A minibinder against ribosomal protein uL24

The surface covered by the binder on large ribosomal subunit protein uL24 of Sulfurisphaera tokodaii ran from loops near the amino terminus, across short strands, to a helix near the carboxyl terminus. It was rich in lysine and arginine, with leucine and tyrosine among the charges. The binder was a 70-residue design with three helices.

Target sequence: MVSHKPSKQRLLLYNLPKHQRHKLLTAKLSKELQQQYGIKRLAIRKGDTVKVMRGDKDVLNFEGKVVEVNRKTGRIAIEGLTRKKADGTPVYRWIHASKVIITKLDLSDAKRKEIIERKRKAREEYLKKKEQTTEAK

Starting binder sequence: QSYEEMMYELIELMKENPDIDLDLAMDMAEDLAEEMGDTERAEELLDFARNIYEYKYETYQAYLDSLASQ

A model of the two together, with the target as the first chain:
């Protein structure tokens, strides 16, 4: 006997662990970059320019070049966005990738261009399949 | 009820496209939320897409199937 009780399945879907969500370097592209490259999201790399879209008032709307990324925490360091430790030493204010958008891409790595093209094609195929599903034949 | 249908549709789309990456999965979730007019649940659906992607389809589907057999 197979149970298809929606409430059980819904509870399981809602109660999945959340701790795995914080380790991503994926950020949305600016609208201009989305139109230019045909993708909505991309993993941030060192050398990209980003803008903080969420966060405390003192970091909100800050725009600058990414100088470091931490793949284990999903956080980035932006040039000029620092705080001081108790001994006066300046350290970067690490910002989670989900709080920023990418406004300029560093395309010095040719492999990144190949990755972007692959993602563009995959999204194009997804959109074509979705269009076919919604059309009557 | 419609949010639950979006979650199942997203699972099926991800299964049909095994080469997709997390970025595209999150795009699919966002597109579904917009189509249903439920922008308030969009962040929940994005979180769901991440969870399903990280648990891997086959393992997560087997888990759901095991619950349905209870």
């Amino acid at each position: 006997m197979v149970s298809h009780k929606p409430s059980k399945q819904r509870l399981l879907l809602y109660n999945l662990p959340k701790h795995q969500r914080h380790k991503l370097l994926t950020a949305k592209l600016s609208k201009e970059l989305q139109q230019q490259y045909g993708i909505k999201r991309l993993a941030i790399r060192k050398g990209d320019t980003v803008k903080v879209m969420r966060g405390d008032k003192d970091v909100l709307n800050f725009e600058g070049k990414v100088v470091e990324v931490n793949r284990k925490t999903g956080r980035i360091a932006i040039e000029g966005l620092t705080r001081k430790k108790a001994d006066g030493t300046p350290v970067y204010r690490w910002i989670h990738a989900s709080k920023v958008i990418i406004t300029k891409l560093d395309l010095s790595d040719a492999k990144r261009k190949e990755i972007i093209e692959r993602k563009r094609k995959a999204r194009e195929e997804y959109l074509k399949k979705k269009e076919q599903t919604t059309e009557a034949k | 009820q419609s949010y639950e249908e979006m979650m199942y549709e997203l699972i099926e789309l991800m299964k049909e496209n095994p080469d997709i990456d997390l970025d595209l999965a999150m795009d699919m979730a966002e597109d579904l939320a917009e189509e249903m007019g439920d922008t308030e649940r969009a962040e929940e659906l994005l979180d769901f897409a991440r969870n399903i992607y990280e648990y891997k389809y086959e393992t997560y589907q087997a888990y759901l199937d095991s619950l349905a057999s209870q």

All structures and effects on binding were computed, and none was measured. In each round, a script made mutations in the baseline, the best binder found up to that point.

Round 1 put tryptophan in place of Asp27 and isoleucine in place of Phe48. The aspartate had formed salt bridges with target Arg41 and Arg123, and the phenylalanine had rested on target Leu13. Model output for the pair indicated impaired binding. No reliable structure emerged, but losing an acid between two arginines was a plausible cause.

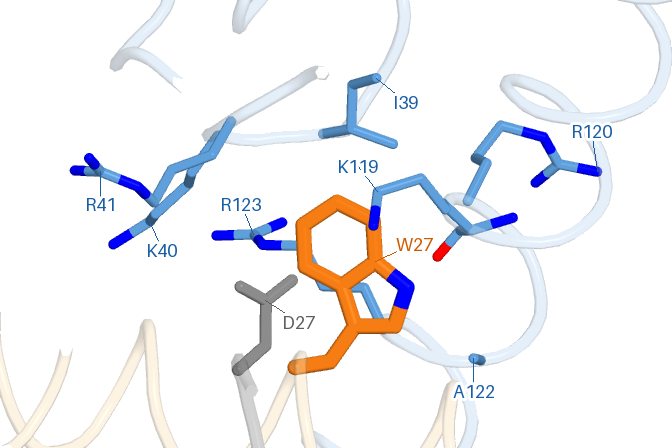
Tryptophan (orange) in place of Asp27 (gray), with target residues including Lys40, Arg41 and Arg123 in blue. Each close-up shows one of several predicted models, with close polar atoms joined by dashes; the description keeps to bonds found in a majority of the models.

Round 2 tried tryptophan in place of Glu4, which had touched target Pro6, and threonine in place of Asp31, which had paired with target Lys40, Arg123 and Lys130. In this variant, the binder's predicted hold was weaker. Its placement was uncertain, though a neutral threonine could not have kept those salt bridges.

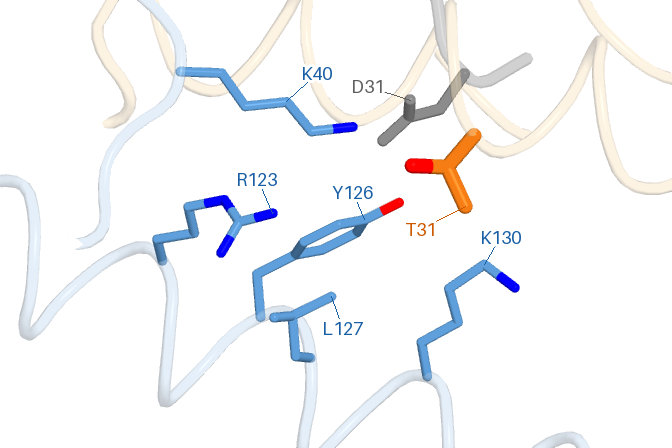
Threonine in place of Asp31, with target Lys40, Arg123, Tyr126 and Lys130.

Round 3 put tyrosine in place of Leu22, which had lain against target Leu24, and asparagine in place of Arg50, which had only grazed the region around target Arg21. The bottom line was predicted binding about the same, and the baseline stayed. The tyrosine hydrogen-bonded to the backbone of target Lys23, but the binder shifted and its Asp27 lost the bridge to target Arg41, perhaps cancelling the gain.

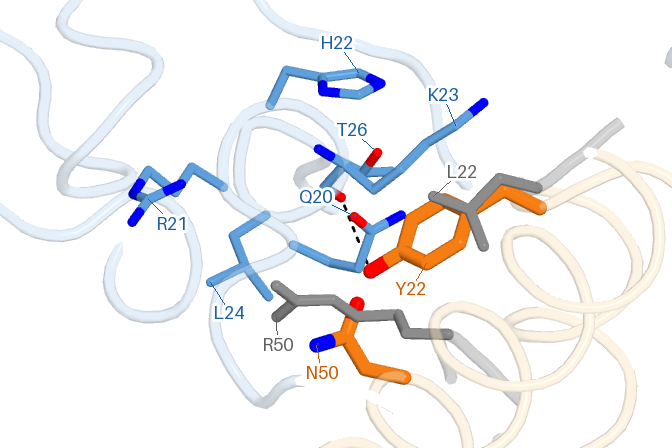
Tyrosine in place of Leu22 and asparagine in place of Arg50, with target Arg21, Lys23, Leu24 and Thr26.

Round 4 introduced phenylalanine in place of Tyr3, which had leaned on target Tyr14, and glutamate in place of Leu46, which had scarcely reached target Arg41 from helix 3. These mutations seemed to leave predicted affinity higher, and both entered the baseline. Glu46 formed a salt bridge with that arginine, while Phe3 only brushed target Tyr14. The added charge pair was the likelier explanation, although neither mutation was tested alone.

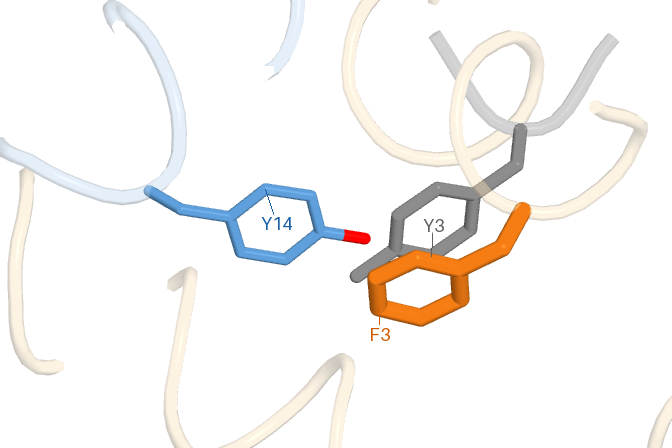
Phenylalanine in place of Tyr3, with target Tyr14.

Round 5 put tyrosine in place of Glu30, which had bridged target Lys28, Lys40 and Arg41, and leucine in place of Glu54, which had touched target His19. The modelled complex was about as tight as the baseline, which was retained. Tyr30 lay against target Lys28 and Leu54 against target Leu16. New contacts in a shifted arrangement may have offset the lost bridges.

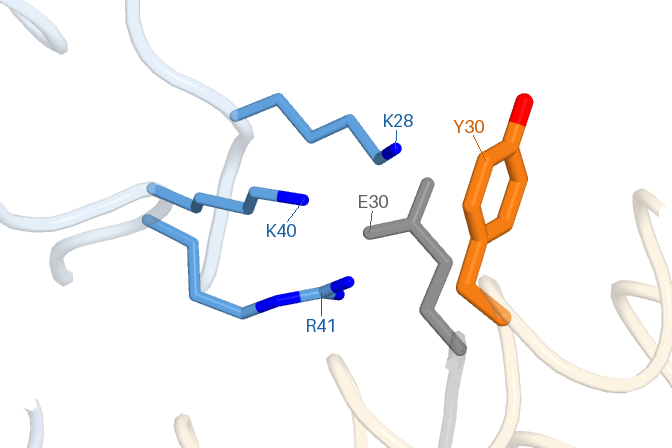
Tyrosine in place of Glu30, with target Lys28, Lys40 and Arg41.

Round 6 returned leucine in place of Glu46, the partner of target Arg41, and put aspartate in place of Thr59, which had no regular contact. The model reported impaired binding. The binder moved and Leu46 hardly met the arginine, supporting a role for the salt bridge, though Asp59 may have contributed.

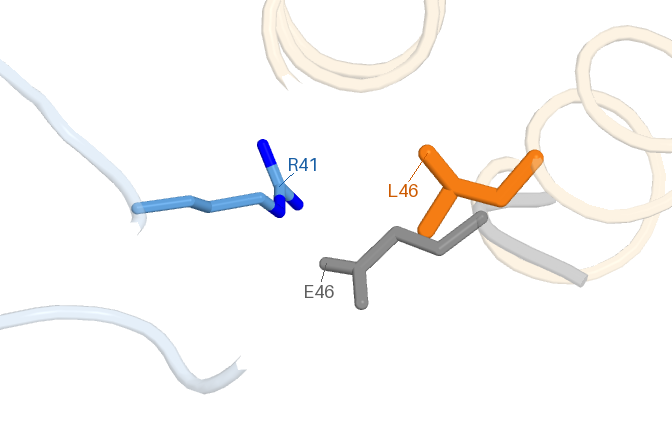
Leucine in place of Glu46, with target Arg41.

Round 7 tried glutamate in place of the binder's Leu24, which had nestled against target Ala122 and Arg123, and glutamine in place of Glu43, which had paired with target Arg54. The variant's computed hold was weaker. It could not be positioned with confidence; a charge at a packing site and a lost salt bridge were both possible costs.

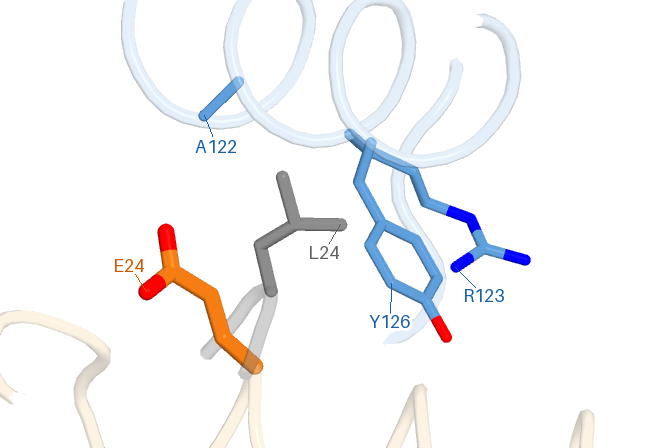
Glutamate in place of binder Leu24, with target Ala122, Arg123 and Tyr126.

Round 8 combined isoleucine in place of binder Leu24, glutamine in place of Asp27 and glutamate in place of Tyr55. On the target, the leucine had touched Ala122 and Arg123, the aspartate Lys40 and Arg41, and the tyrosine Pro17. The net prediction was far poorer binding. No dependable structure was available, but altering two neighbouring contacts on helix 2 may have unseated it.

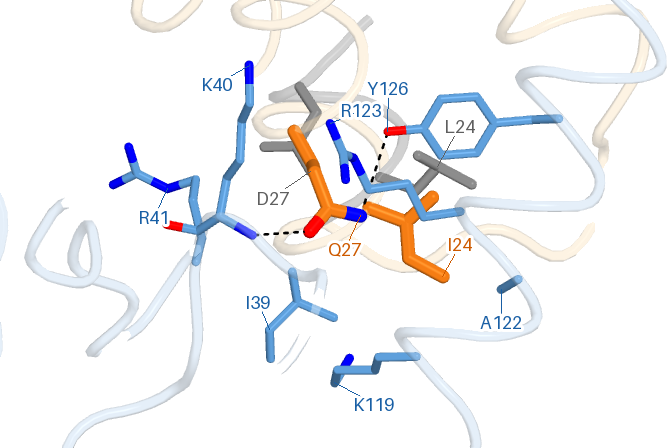
Glutamine in place of Asp27 and isoleucine in place of binder Leu24, with target Lys40, Arg41, Ala122 and Arg123.

Round 9 put lysine in place of Asp21, asparagine in place of Glu35 and tryptophan in place of Phe48. The acids had paired with target Lys119 and Lys130, respectively, and the ring had skimmed target Leu13 and Leu16. Together the mutations appeared to leave computed affinity far lower. The geometry was unresolved, although repulsion between the new lysine and target Lys119 was a reasonable suspect.

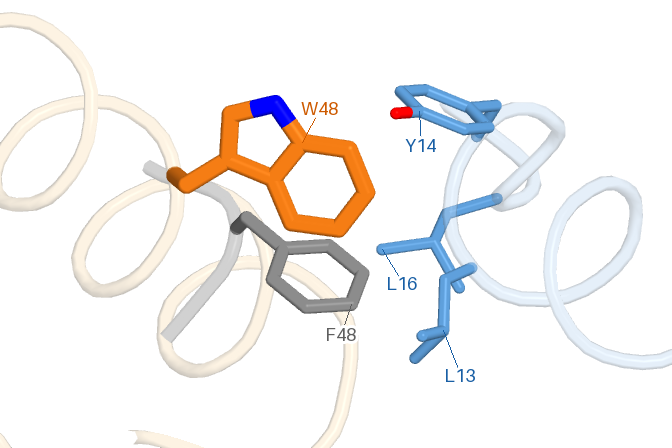
Tryptophan in place of Phe48, with target Leu13, Tyr14 and Leu16.

Round 10 altered helix 3, with histidine in place of Tyr55, which had rested on target Pro17, and tyrosine in place of Thr59, which lacked a steady partner. The complex was predicted to be tighter than the baseline, and both mutations were kept. His55 hydrogen-bonded to target His19, while Tyr59 met target Leu16 and hydrogen-bonded to the backbone of target Pro17. Rings bearing polar groups probably suited this loop by combining packing with hydrogen bonding.

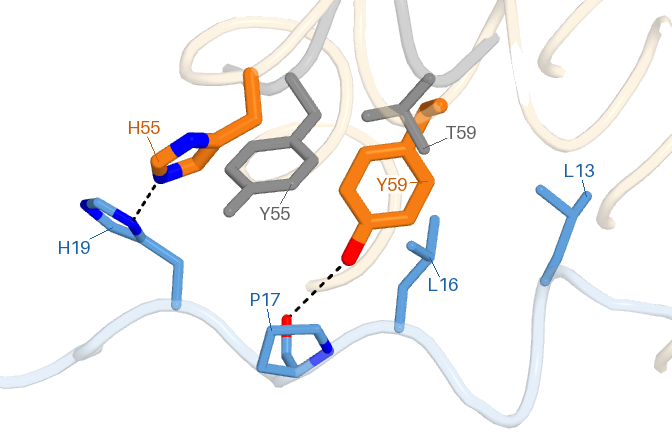
Histidine in place of Tyr55 and tyrosine in place of Thr59, with target Leu16, Pro17 and His19.

Round 11 put glutamine in place of both Glu46, which had bridged target Arg41, and Arg50, which had lain against target Leu24 and the like-charged target Arg21. The binder's modelled hold was probably weaker. Gln50 hydrogen-bonded to target Arg21, but Gln46 made little contact with target Arg41. Losing the bridge may have outweighed any relief from repulsion.

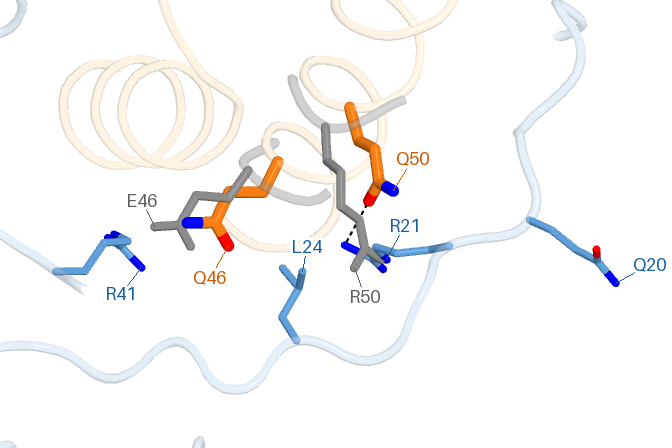
Glutamine in place of both Arg50 and Glu46, with target Arg21, Leu24 and Arg41.

Round 12 paired isoleucine in place of binder Leu24, then touching target Ala122, Arg123 and Tyr126, with glutamine in place of Glu43, the partner of target Arg54. The upshot was poorer predicted binding. The binder shifted, Ile24 missed target Ala122, and Gln43 touched target Arg54 without a salt bridge. Either the altered branching or the missing charge could have been responsible.

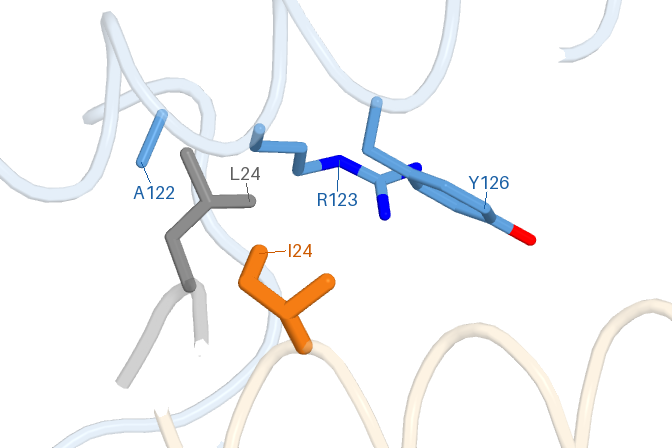
Isoleucine in place of binder Leu24, with target Ala122, Arg123 and Tyr126.

Round 13 put tyrosine in place of Glu9, which had no persistent contact, and glutamine in place of Met26, which had fitted against target Leu24 and Arg41. The pair seemed to leave predicted affinity far lower. No trustworthy arrangement was found, so a loss of methionine's nonpolar packing remained a conjecture.

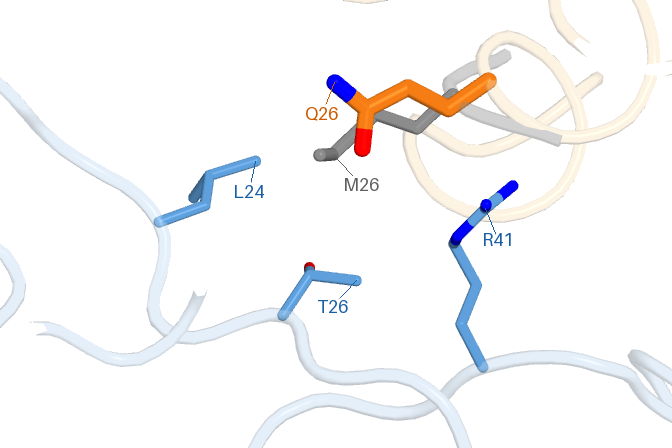
Glutamine in place of Met26, with target Leu24, Thr26 and Arg41.

Round 14 introduced tryptophan in place of Glu35, glutamate in place of Asp47 and tyrosine in place of Arg50. The old acids had bridged target Lys130 and Arg21, respectively, and Arg50 had sat against target Arg21 and Leu24. Model output showed improved binding, and all three joined the baseline. Trp35 spread over target Tyr126, Leu127 and Lys130. Glu47 preserved the bridge and reached target His19, while Tyr50 covered target His19, Arg21 and Leu24. Broader packing and the removal of a like charge probably helped.

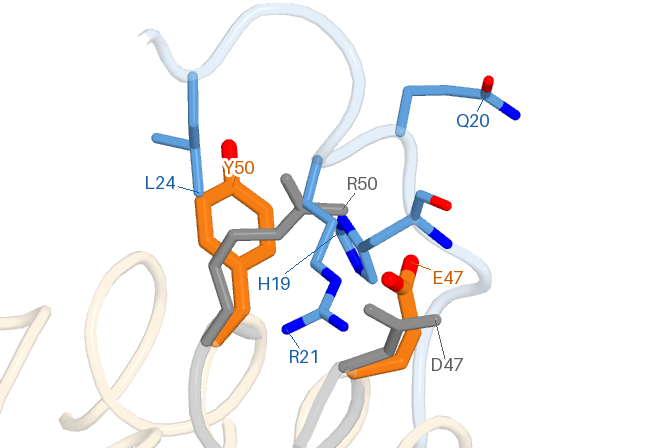
Tyrosine in place of Arg50 and glutamate in place of Asp47, with target His19, Arg21 and Leu24.

Round 15 tried phenylalanine in place of binder Leu13, tryptophan in place of Met28 and histidine in place of Asn51. The first two had touched target Tyr126, and the asparagine had hydrogen-bonded to the backbone of target Pro17. This variant's predicted hold was far weaker. Phe13 and Trp28 still met the tyrosine, but His51 traded the hydrogen bond for contact with target His19. Binder Leu24 came away from target Ala122 and Arg123, suggesting that the added bulk had displaced the binder.

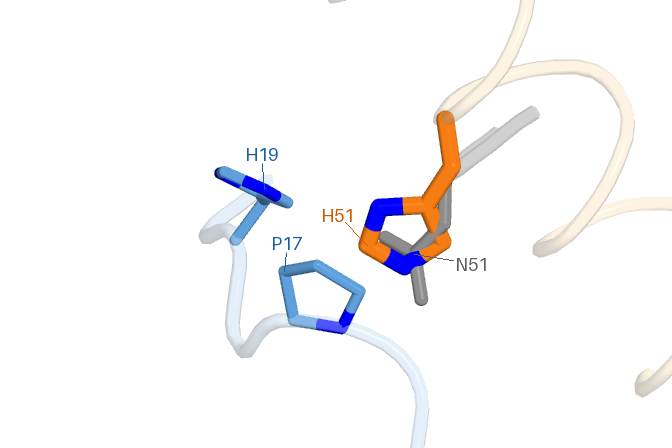
Histidine in place of Asn51, with target Pro17 and His19.

Round 16 put serine in place of Tyr8, then without a steady contact, and glutamate in place of both Asp27 and Asp31. Asp27 had bridged target Arg41, and Asp31 target Lys40 and Arg123. The bottom line was far poorer computed binding. In the shifted complex, Glu27 paired instead with target Arg123 and Glu31 with target Lys130. Charge was conserved, so side-chain length may have mattered.

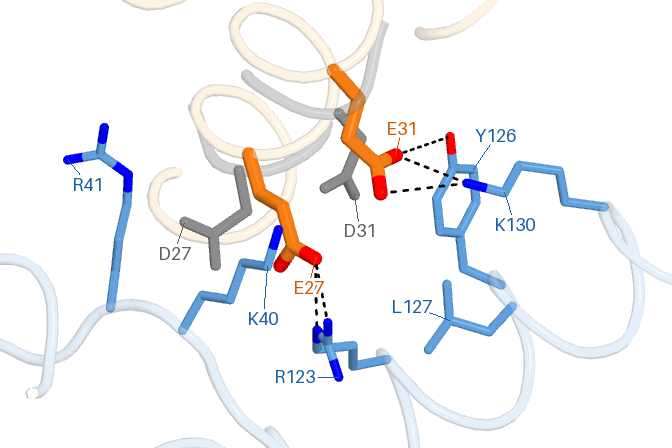
Glutamate in place of both Asp31 and Asp27, with target Lys40, Arg41, Arg123 and Lys130.

Round 17 put glutamine in place of binder Leu24, which had sat against target Ala122, Arg123 and Tyr126, and tyrosine in place of Glu43, which had bridged target Arg54. These appeared to leave modelled affinity far lower. Gln24 hydrogen-bonded to the backbone of target Lys119 and Tyr43 touched target Arg21, apparently poor compensation for the lost packing and charge pair.

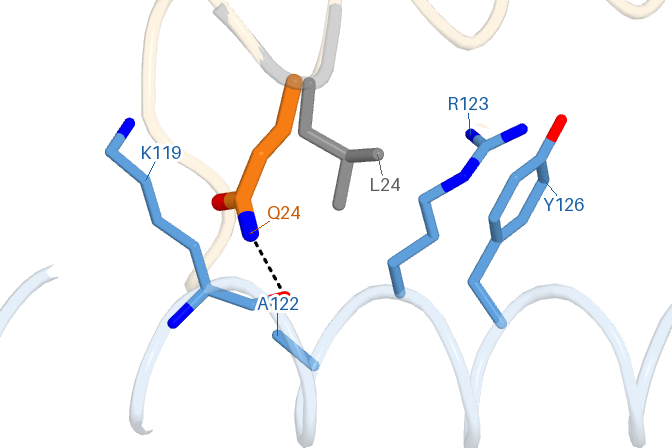
Glutamine in place of binder Leu24, with target Lys119, Ala122, Arg123 and Tyr126.

Round 18 tried alanine in place of Trp35, which had covered target Tyr126, Leu127 and Lys130, and glutamate in place of Tyr50, which had covered target His19, Arg21 and Leu24. The predicted complex was far looser than the baseline. Ala35 made no lasting contact, and Glu50 touched target Arg21 without forming a salt bridge. Lost aromatic surface was the likely cause.

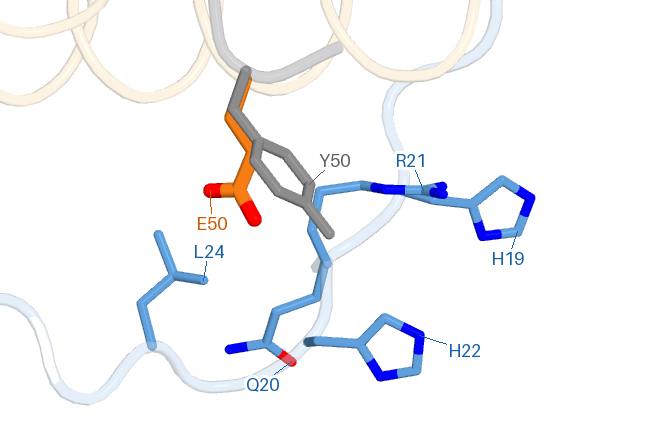
Glutamate in place of Tyr50, with target His19, Arg21 and Leu24.

The best design was that of round 14, carrying Phe3, Trp35, Glu46, Glu47, Tyr50, His55 and Tyr59. Its predicted binding was far better than that of the starting binder, and its interface was modelled with moderate confidence.

Final binder sequence: QSFEEMMYELIELMKENPDIDLDLAMDMAEDLAEWMGDTERAEELEEFAYNIYEHKYEYYQAYLDSLASQ

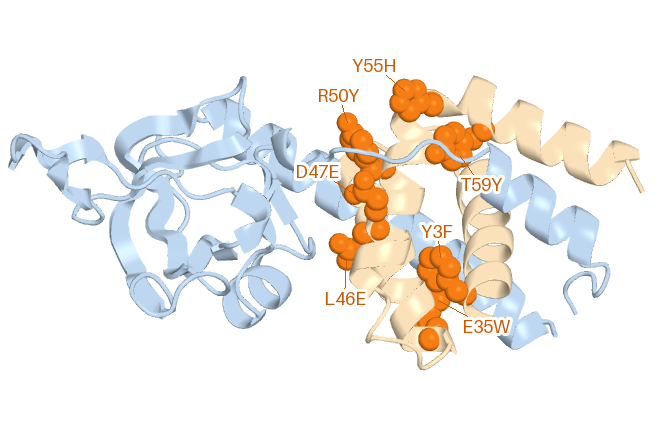
The final complex, with the target pale blue, the binder pale orange and the side chains that differ from the start as orange spheres.

The predictions favored a binder that met this target's positive charges with well-placed acids, although grouped mutations left each position's share uncertain. These were aspartates at binder positions 21, 23, 27 and 31 and glutamates at 43, 46 and 47; the acid at 30 appeared replaceable. Between the charges, the predictions favored leucine at 24 and tryptophan at 35 against the target's carboxyl-terminal helix, methionine at 26 and tyrosine at 50 against target Arg21 and Leu24, and polar rings at 55 and 59 near the loop around target Pro17. The changes they argued against were neutralizing or reversing the favored acids, lengthening those at 27 and 31, making 24 or 26 polar, removing the rings at 35 and 50, and enlarging 13, 28 and 51 together.